User: The target is a MORN repeat variant from Streptomycetaceae.

Target sequence: MTRVNVDDPELDAELDQSVTYQGRLFTGETYEENPRTRVVVAETTYRDGLEDGPTRGWYPDGEIEFEGTVERGLPKGVWRSWHRNGRLAEEKEFGGRQGGVVALRRWSEDGELVEERTFGD

Starting nanobody, numbered sequentially: EVQLVESGGGLVQPGGSLRLSCVGSGRGISHAKMGWYRQAPGQEPEFLARIIGSRLTSYADSVKGRFTISRDLAKSTVYLQMDYLKPEDTAVYYCNAFTYFLDPPAWGQGTQVTVSS

Backbone model:
């Protein structure tokens, strides 16, 4: 799978948000580096110019910040994010027939559940 | 929680320039797709520009060639350089941030740009 820096000058974005590489719809991964440390802080998967597949982000120090899956530009499944201290911050579940949010949970930096919601079908 | 603060608006004469800034903070901001929109009274919001990473940009036809979006990821700041301003550019300008785990997308409070003689 082709892996390119998100700032690669041969990547282009169209108004419809499709991404091309060297003039063709991009299939592969992009990565983003922290400009000071050069640590990879984000990875995004594309298929035929649209986001499709795993997506992850990290804090500048390398701790995981979020991860989830995209299907043709839409979030899919359970998305998780973490506080800087490594504790879980949010779970947001996408699904159902319409692909909308079906559940949401949030935690404080101290690990306390502060919000929990389930959405109707 | 993501927070966005715009600055740099003001009164400028036609043909002048302004540089807007949008400082972001919060979880996920460095990975967000960042954009600029504007809204004049009685009109629908208008998309102006978007940036992914530090250089993957796209522009609305109405501002292409006059406006430039840029981003300093280390400072969590997005800019909109506006050149050759016209009275028709008068509006409140908003930045926004989108990531899949923000719902709704984060928006700044807006900054007024007025172009008149």
């Amino acid at each position: 799978m082709t892996r390119v820096n998100v700032d690669d000058p041969e990547l282009d974005a169209e108004l419809d948000q499709s991404v091309t590489y060297q003039g063709r719809l991009f299939t592969g991964e992009t990565y983003e580096e922290n400009p000071r440390t050069r640590v990879v802080v984000a990875e995004t998967t594309y298929r035929d110019g649209l986001e499709d597949g795993p997506t992850r982000g990290w804090y500048p120090d390398g701790e995981i910040e979020f991860e989830g899956t995209v299907e043709r530009g839409l979030p899919k499944g359970v998305w998780r994010s973490w506080h800087r201290n490594g504790r879980l911050a949010e779970e947001k579940e996408f699904g159902g027939r319409q692909g909308g949010v079906v559940a949401l949970r949030r935690w404080s930096e101290d690990g306390e559940l502060v919000e929990e919601r389930t959405f109707g079908d | 929680e993501v927070q966005l603060v715009e600055s740099g608006g003001g009164l400028v004469q036609p043909g002048g320039s302004l540089r807007l800034s949008c400082v972001g903070s919060g979880r996920g901001i460095s990975h967000a797709k960042m954009g600029w929109y504007r809204q004049a009274p009685g009109q629908e919001p208008e998309f102006l520009a978007r940036i992914i990473g530090s250089r993957l940009t796209s522009y609305a036809d109405s501002v292409k060639g006059r406006f430039t979006i840029s981003r300093d990821l280390a400072k969590s700041t997005v800019y909109l350089q506006m050149d050759y301003l016209k009275p028709e550019d008068t509006a409140v300008y908003y930045c926004n941030a989108f990531t899949y785990f923000l719902d709704p997308p984060a928006w700044g409070q807006g900054t007024q740009v007025t172009v008149s003689s």

Expert: All structures and binding outcomes here are computational predictions, and none has been measured.

User: Is binding enhanced by Y59F with D103S?

Expert: No, predicted binding is essentially unaltered. Binder position 59 only grazes target L15 with either ring, and CDR3's D103 gives up just marginal contact with target K92 and V101. Some CDR1 contacts also disappear, without evident cost.

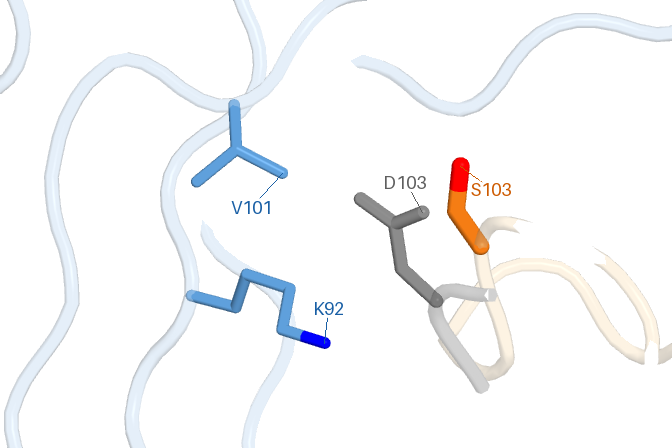
D103S beside target K92 and V101, with old side chains gray, new ones orange and target residues blue. Each close-up shows one of several predicted models, with close polar atoms joined by dashes; a bond that most other predictions lack is treated as absent in the text.

User: What's the verdict on S30E with L56I?

Expert: Unfavourable, with weaker predicted binding. In CDR1, E30 brings a negative charge close to target E65, probably causing repulsion. In CDR2, I56 keeps leucine's contacts with target L11 and A13 but loses D12. Either could contribute.

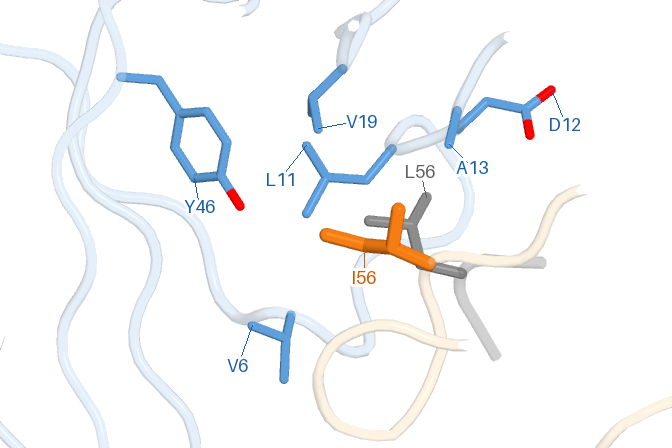
L56I with target L11, D12 and A13.

User: If the binder carried G53A and R55G, would binding get stronger?

Expert: No, it is predicted to weaken sharply. In CDR2, G53 originally skims target V6 and E32, while R55 rests against target D7 and P9 and hydrogen-bonds to D7 through its backbone. Glycine removes that side chain and may loosen the loop, but the variant has no reliable modelled placement, so its contacts are unknown.

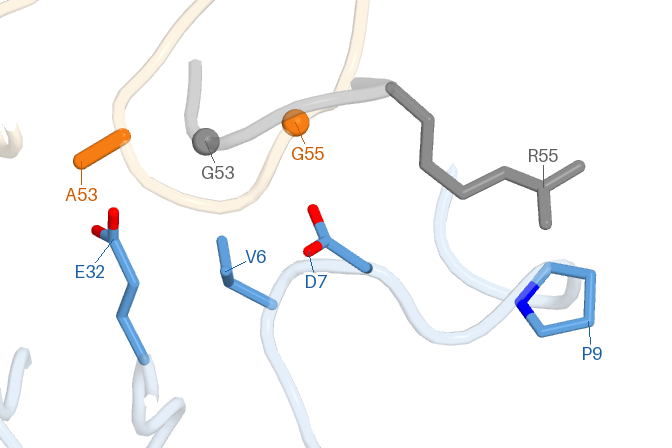
R55G and G53A, overlaid on the earlier pose, near target V6, D7, P9 and E32.

User: Should I prioritize Y100T with D103G?

Expert: No, deprioritize it; predicted binding falls. CDR3's Y100 hydrogen-bonds to target E51 and lies against V70, G73, P75 and W79. The smaller threonine reaches only V70 and W79. That loss seems likelier to matter than the faint contacts shed at binder position 103.

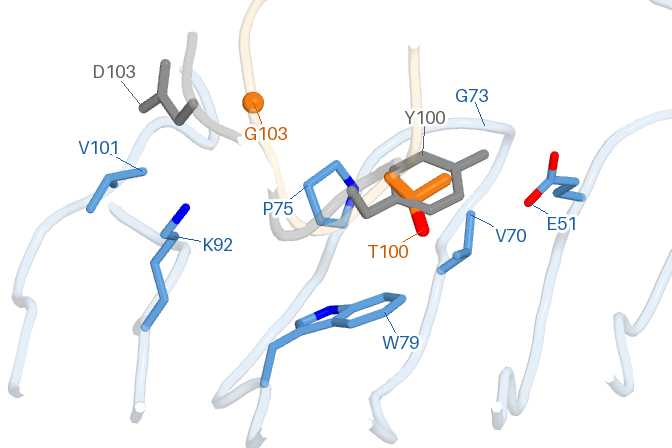
Y100T and D103G with target E51, V70, P75, W79 and K92.

User: Does G28K with R50K enhance binding?

Expert: No, modelled binding is diminished. CDR1's G28 makes a backbone hydrogen bond to target E65; lysine loses it and merely brushes E65, S81 and E90. Binder H31 also loses its bonds to the backbone of target V41 and W58. CDR2's K50 still meets target Q17, so a disturbed CDR1 is a plausible cause.

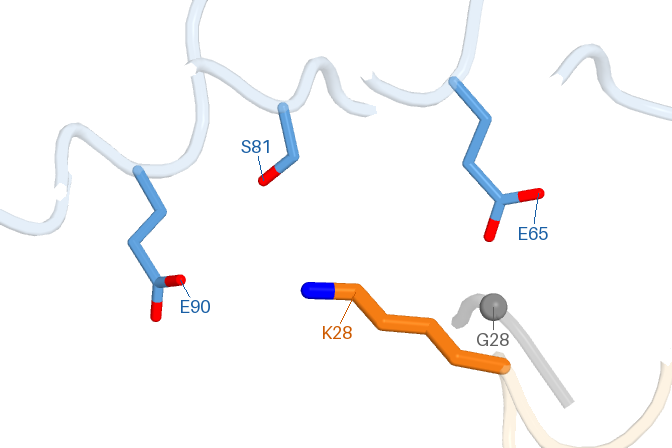
G28K near target E65, S81 and E90.

User: And the verdict on Y59F with F101T?

Expert: Neutral. Predicted binding is unchanged. Binder position 59 remains peripheral. In CDR3, T101 loses phenylalanine's contact with target F66 but keeps W79 and the backbone hydrogen bond to K92, suggesting the ring is dispensable here.

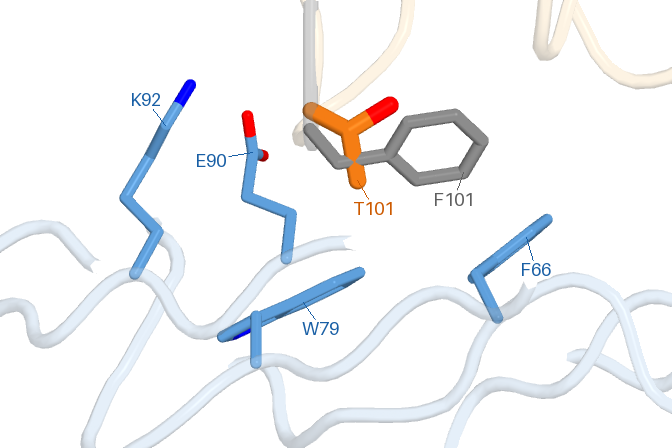
F101T with target F66, W79 and K92.

User: Would G28P with R55Y make binding stronger?

Expert: No, the model has it weakening instead. Proline, which has no backbone NH, loses the binder's bond from position 28 to target E65. Y55 retains target D7 but loses P9, and binder S54 drops a hydrogen bond to D7. Both loops give something up.

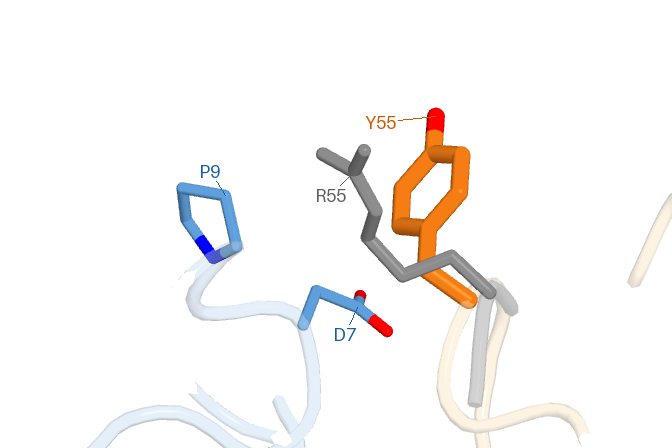
R55Y beside target D7 and P9.

User: Does S54N with Y100G deserve priority?

Expert: No, binding is expected to fall. CDR2's N54 keeps serine's hydrogen bonds to target D7 and adds packing there. G100, however, loses the bond to target E51 and scarcely reaches P75 and W79. Vacating that largely hydrophobic patch is the likely cost.

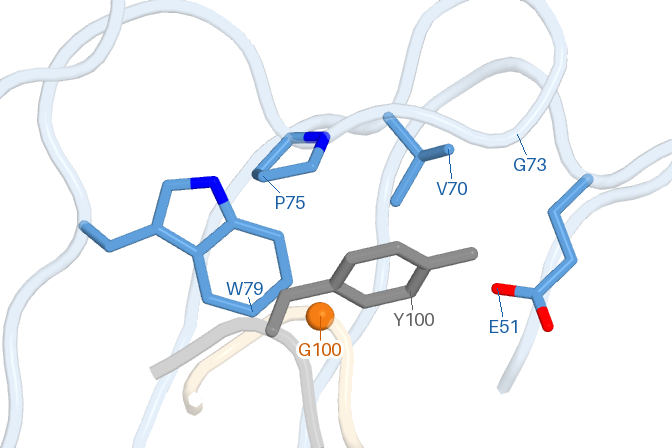
Y100G with target E51, V70, G73, P75 and W79.

User: Is binding enhanced by S30F with G53A?

Expert: Yes, it is predicted to be enhanced, and this design replaces the starting nanobody as the current lead. F30 settles against target V41 and P60, whereas serine only grazed E32 and E65. A53's methyl group meets target V6. Binder R50 gains a hydrogen bond to target L15's backbone, although CDR2 loses bonds to D7. Either new hydrophobic contact might help, and alanine's acceptance here points to R55G as the earlier problem.

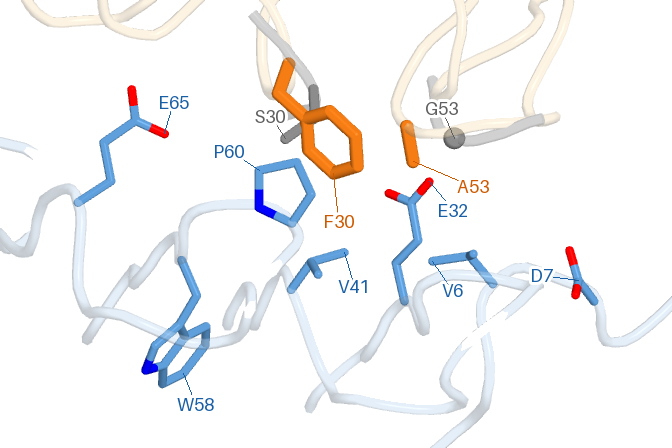
S30F and G53A with target V6, V41 and P60.

User: What's the verdict on adding G28R and K33R?

Expert: Unfavourable, with weaker computed binding. R28 keeps the backbone bond to target E65, adding a hydrogen bond to S81 and a salt bridge to E90. CDR1's R33 preserves lysine's salt bridge to target E51 but loses Q17, and binder R50 loses its bond to target L15. Those losses may outweigh the gains.

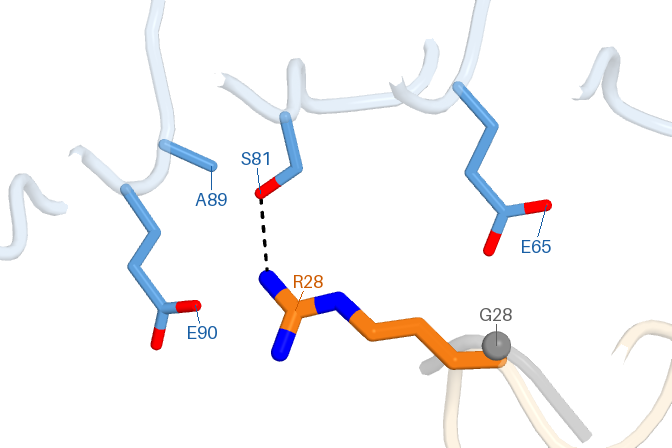
G28R with target E65, S81 and E90.

User: If the current lead carried F30N, would binding get stronger?

Expert: Yes, it is predicted to get stronger, making this the current lead. Asparagine gives up the ring's packing on target V41 and P60 and forms no lasting contact. The contacts don't explain the gain, but that packing is evidently unnecessary.

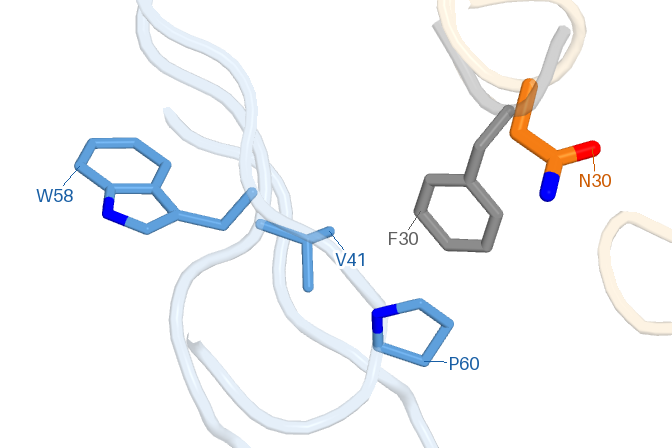
F30N near target V41, W58 and P60.

User: Should I prioritize Y100W?

Expert: No particular reason; predicted binding is unchanged, so tyrosine stays. Tryptophan also hydrogen-bonds to target E51 and covers V70, P75 and W79. It adds target G73, while binder F101 loses target W79. Either aromatic hydrogen-bond donor seems to suit this patch.

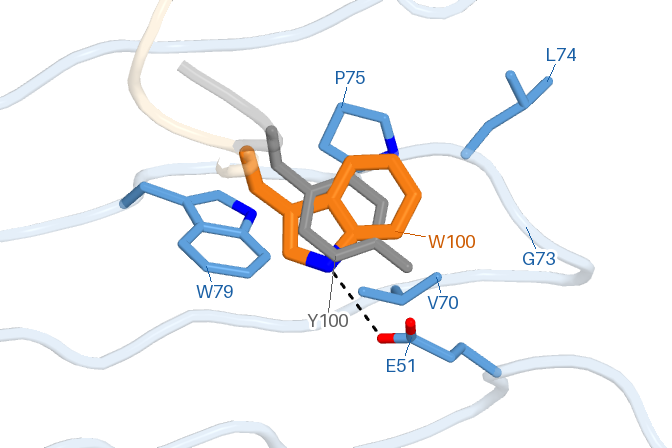
Y100W with target E51, V70, G73, P75 and W79.

User: Does R55K with Y100I enhance binding?

Expert: No, it is diminished in the predictions. In the current lead, R55 hydrogen-bonds to the backbone of target V6, D8 and L11; lysine, lacking the branched guanidinium group, bonds only to D7's. I100 keeps target V70, P75 and W79 but cannot bond to E51. Lost polar contacts at either position could be responsible.

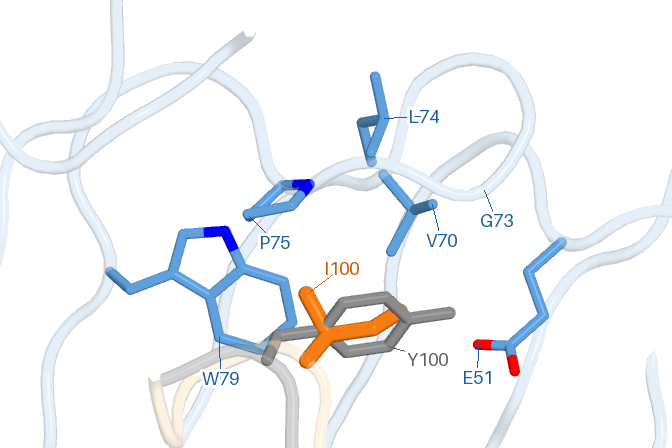
Y100I with target E51, V70, P75 and W79.

User: What's the verdict on G28L with P104E?

Expert: Favourable: predicted binding improves, and this becomes the current lead. L28 trades glycine's backbone bond for packing against target E65 and F66, whose ring suits a nonpolar neighbour. CDR3 position 104 has no lasting contact before or after, but binder F101 gains target R80, S81 and E90. Leucine's packing, a shift in CDR3, or both may help.

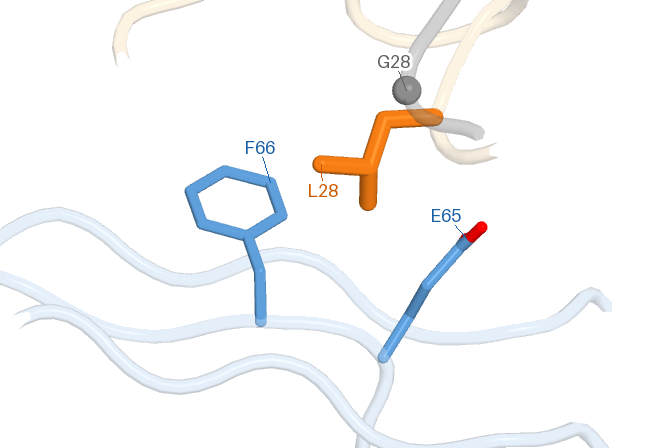
G28L beside target E65 and F66.

User: Would K33R with S58N strengthen binding?

Expert: No, it is expected to weaken instead. R33 keeps target Q17 and E51. CDR2's N58 retains target L15 and adds packing and a hydrogen bond at E14. Yet binder R50 loses its bond to target L15, as in the other K33R design, hinting that arginine at 33 disturbs it.

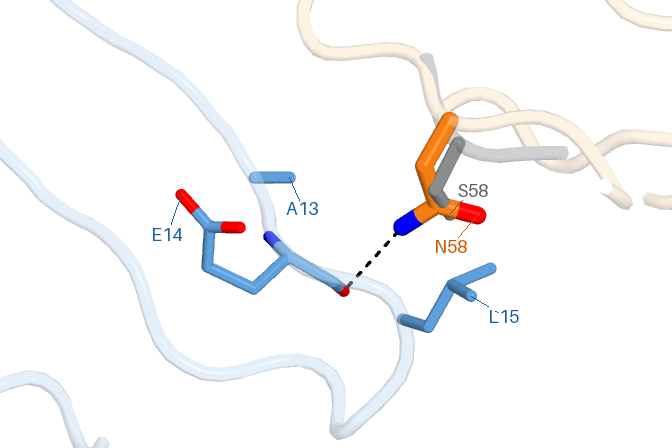
S58N with target A13, E14 and L15.

User: Should I prioritize L56F with L102P?

Expert: No, deprioritize it; predicted binding falls steeply. F56 keeps target L11 and swaps D12 for A13 and V19, while binder R55 loses its bond to target V6. P102, like leucine, hardly meets target K92, but adjacent F101 loses target F66 and its backbone bond to K92. The ring may crowd CDR2, or proline may distort CDR3.

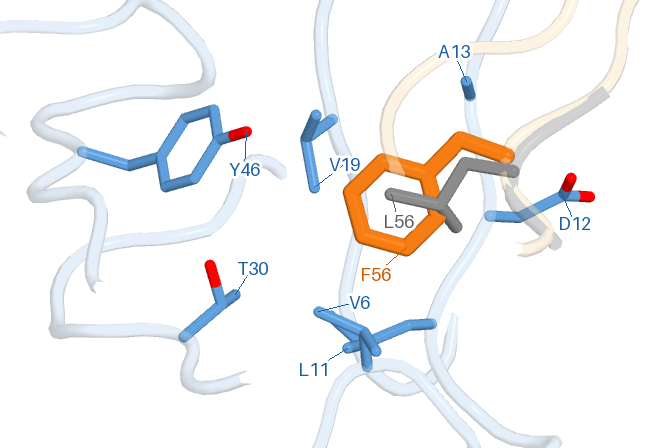
L56F with target L11, D12, A13 and V19.

User: Which design is best overall?

Expert: The one carrying G28L, S30N, G53A and P104E, which has a confidently modelled interface and far better predicted binding than the start.

Final sequence: EVQLVESGGGLVQPGGSLRLSCVGSGRLINHAKMGWYRQAPGQEPEFLARIIASRLTSYADSVKGRFTISRDLAKSTVYLQMDYLKPEDTAVYYCNAFTYFLDEPAWGQGTQVTVSS

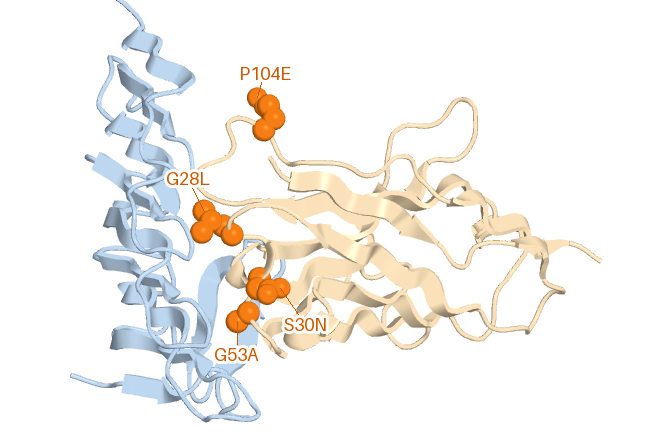
The final complex, with the target pale blue, the binder pale orange and changed side chains as orange spheres.

User: What does this target want from a binder?

Expert: The predictions favour an aromatic hydrogen-bond donor, tyrosine or tryptophan, at binder position 100, spanning target E51, V70, P75 and W79. Binder position 101 tolerates threonine, with its backbone bond to target K92 intact.

In CDR2, they favour A53 against target V6, serine at 54 bonding to D7, R55 bonding to the target backbone, L56 on L11, and R50 reaching L15. In CDR1, they favour L28 against target F66, asparagine at 30, and K33 bridging Q17 and E51. Binder H31, never varied, bonds to target E65.

They discourage smaller side chains at binder position 100, replacing R55 or L56, glutamate at 30, arginine at 33, positive charge or proline at 28, and proline at 102. These warnings come from paired substitutions, so individual blame remains uncertain.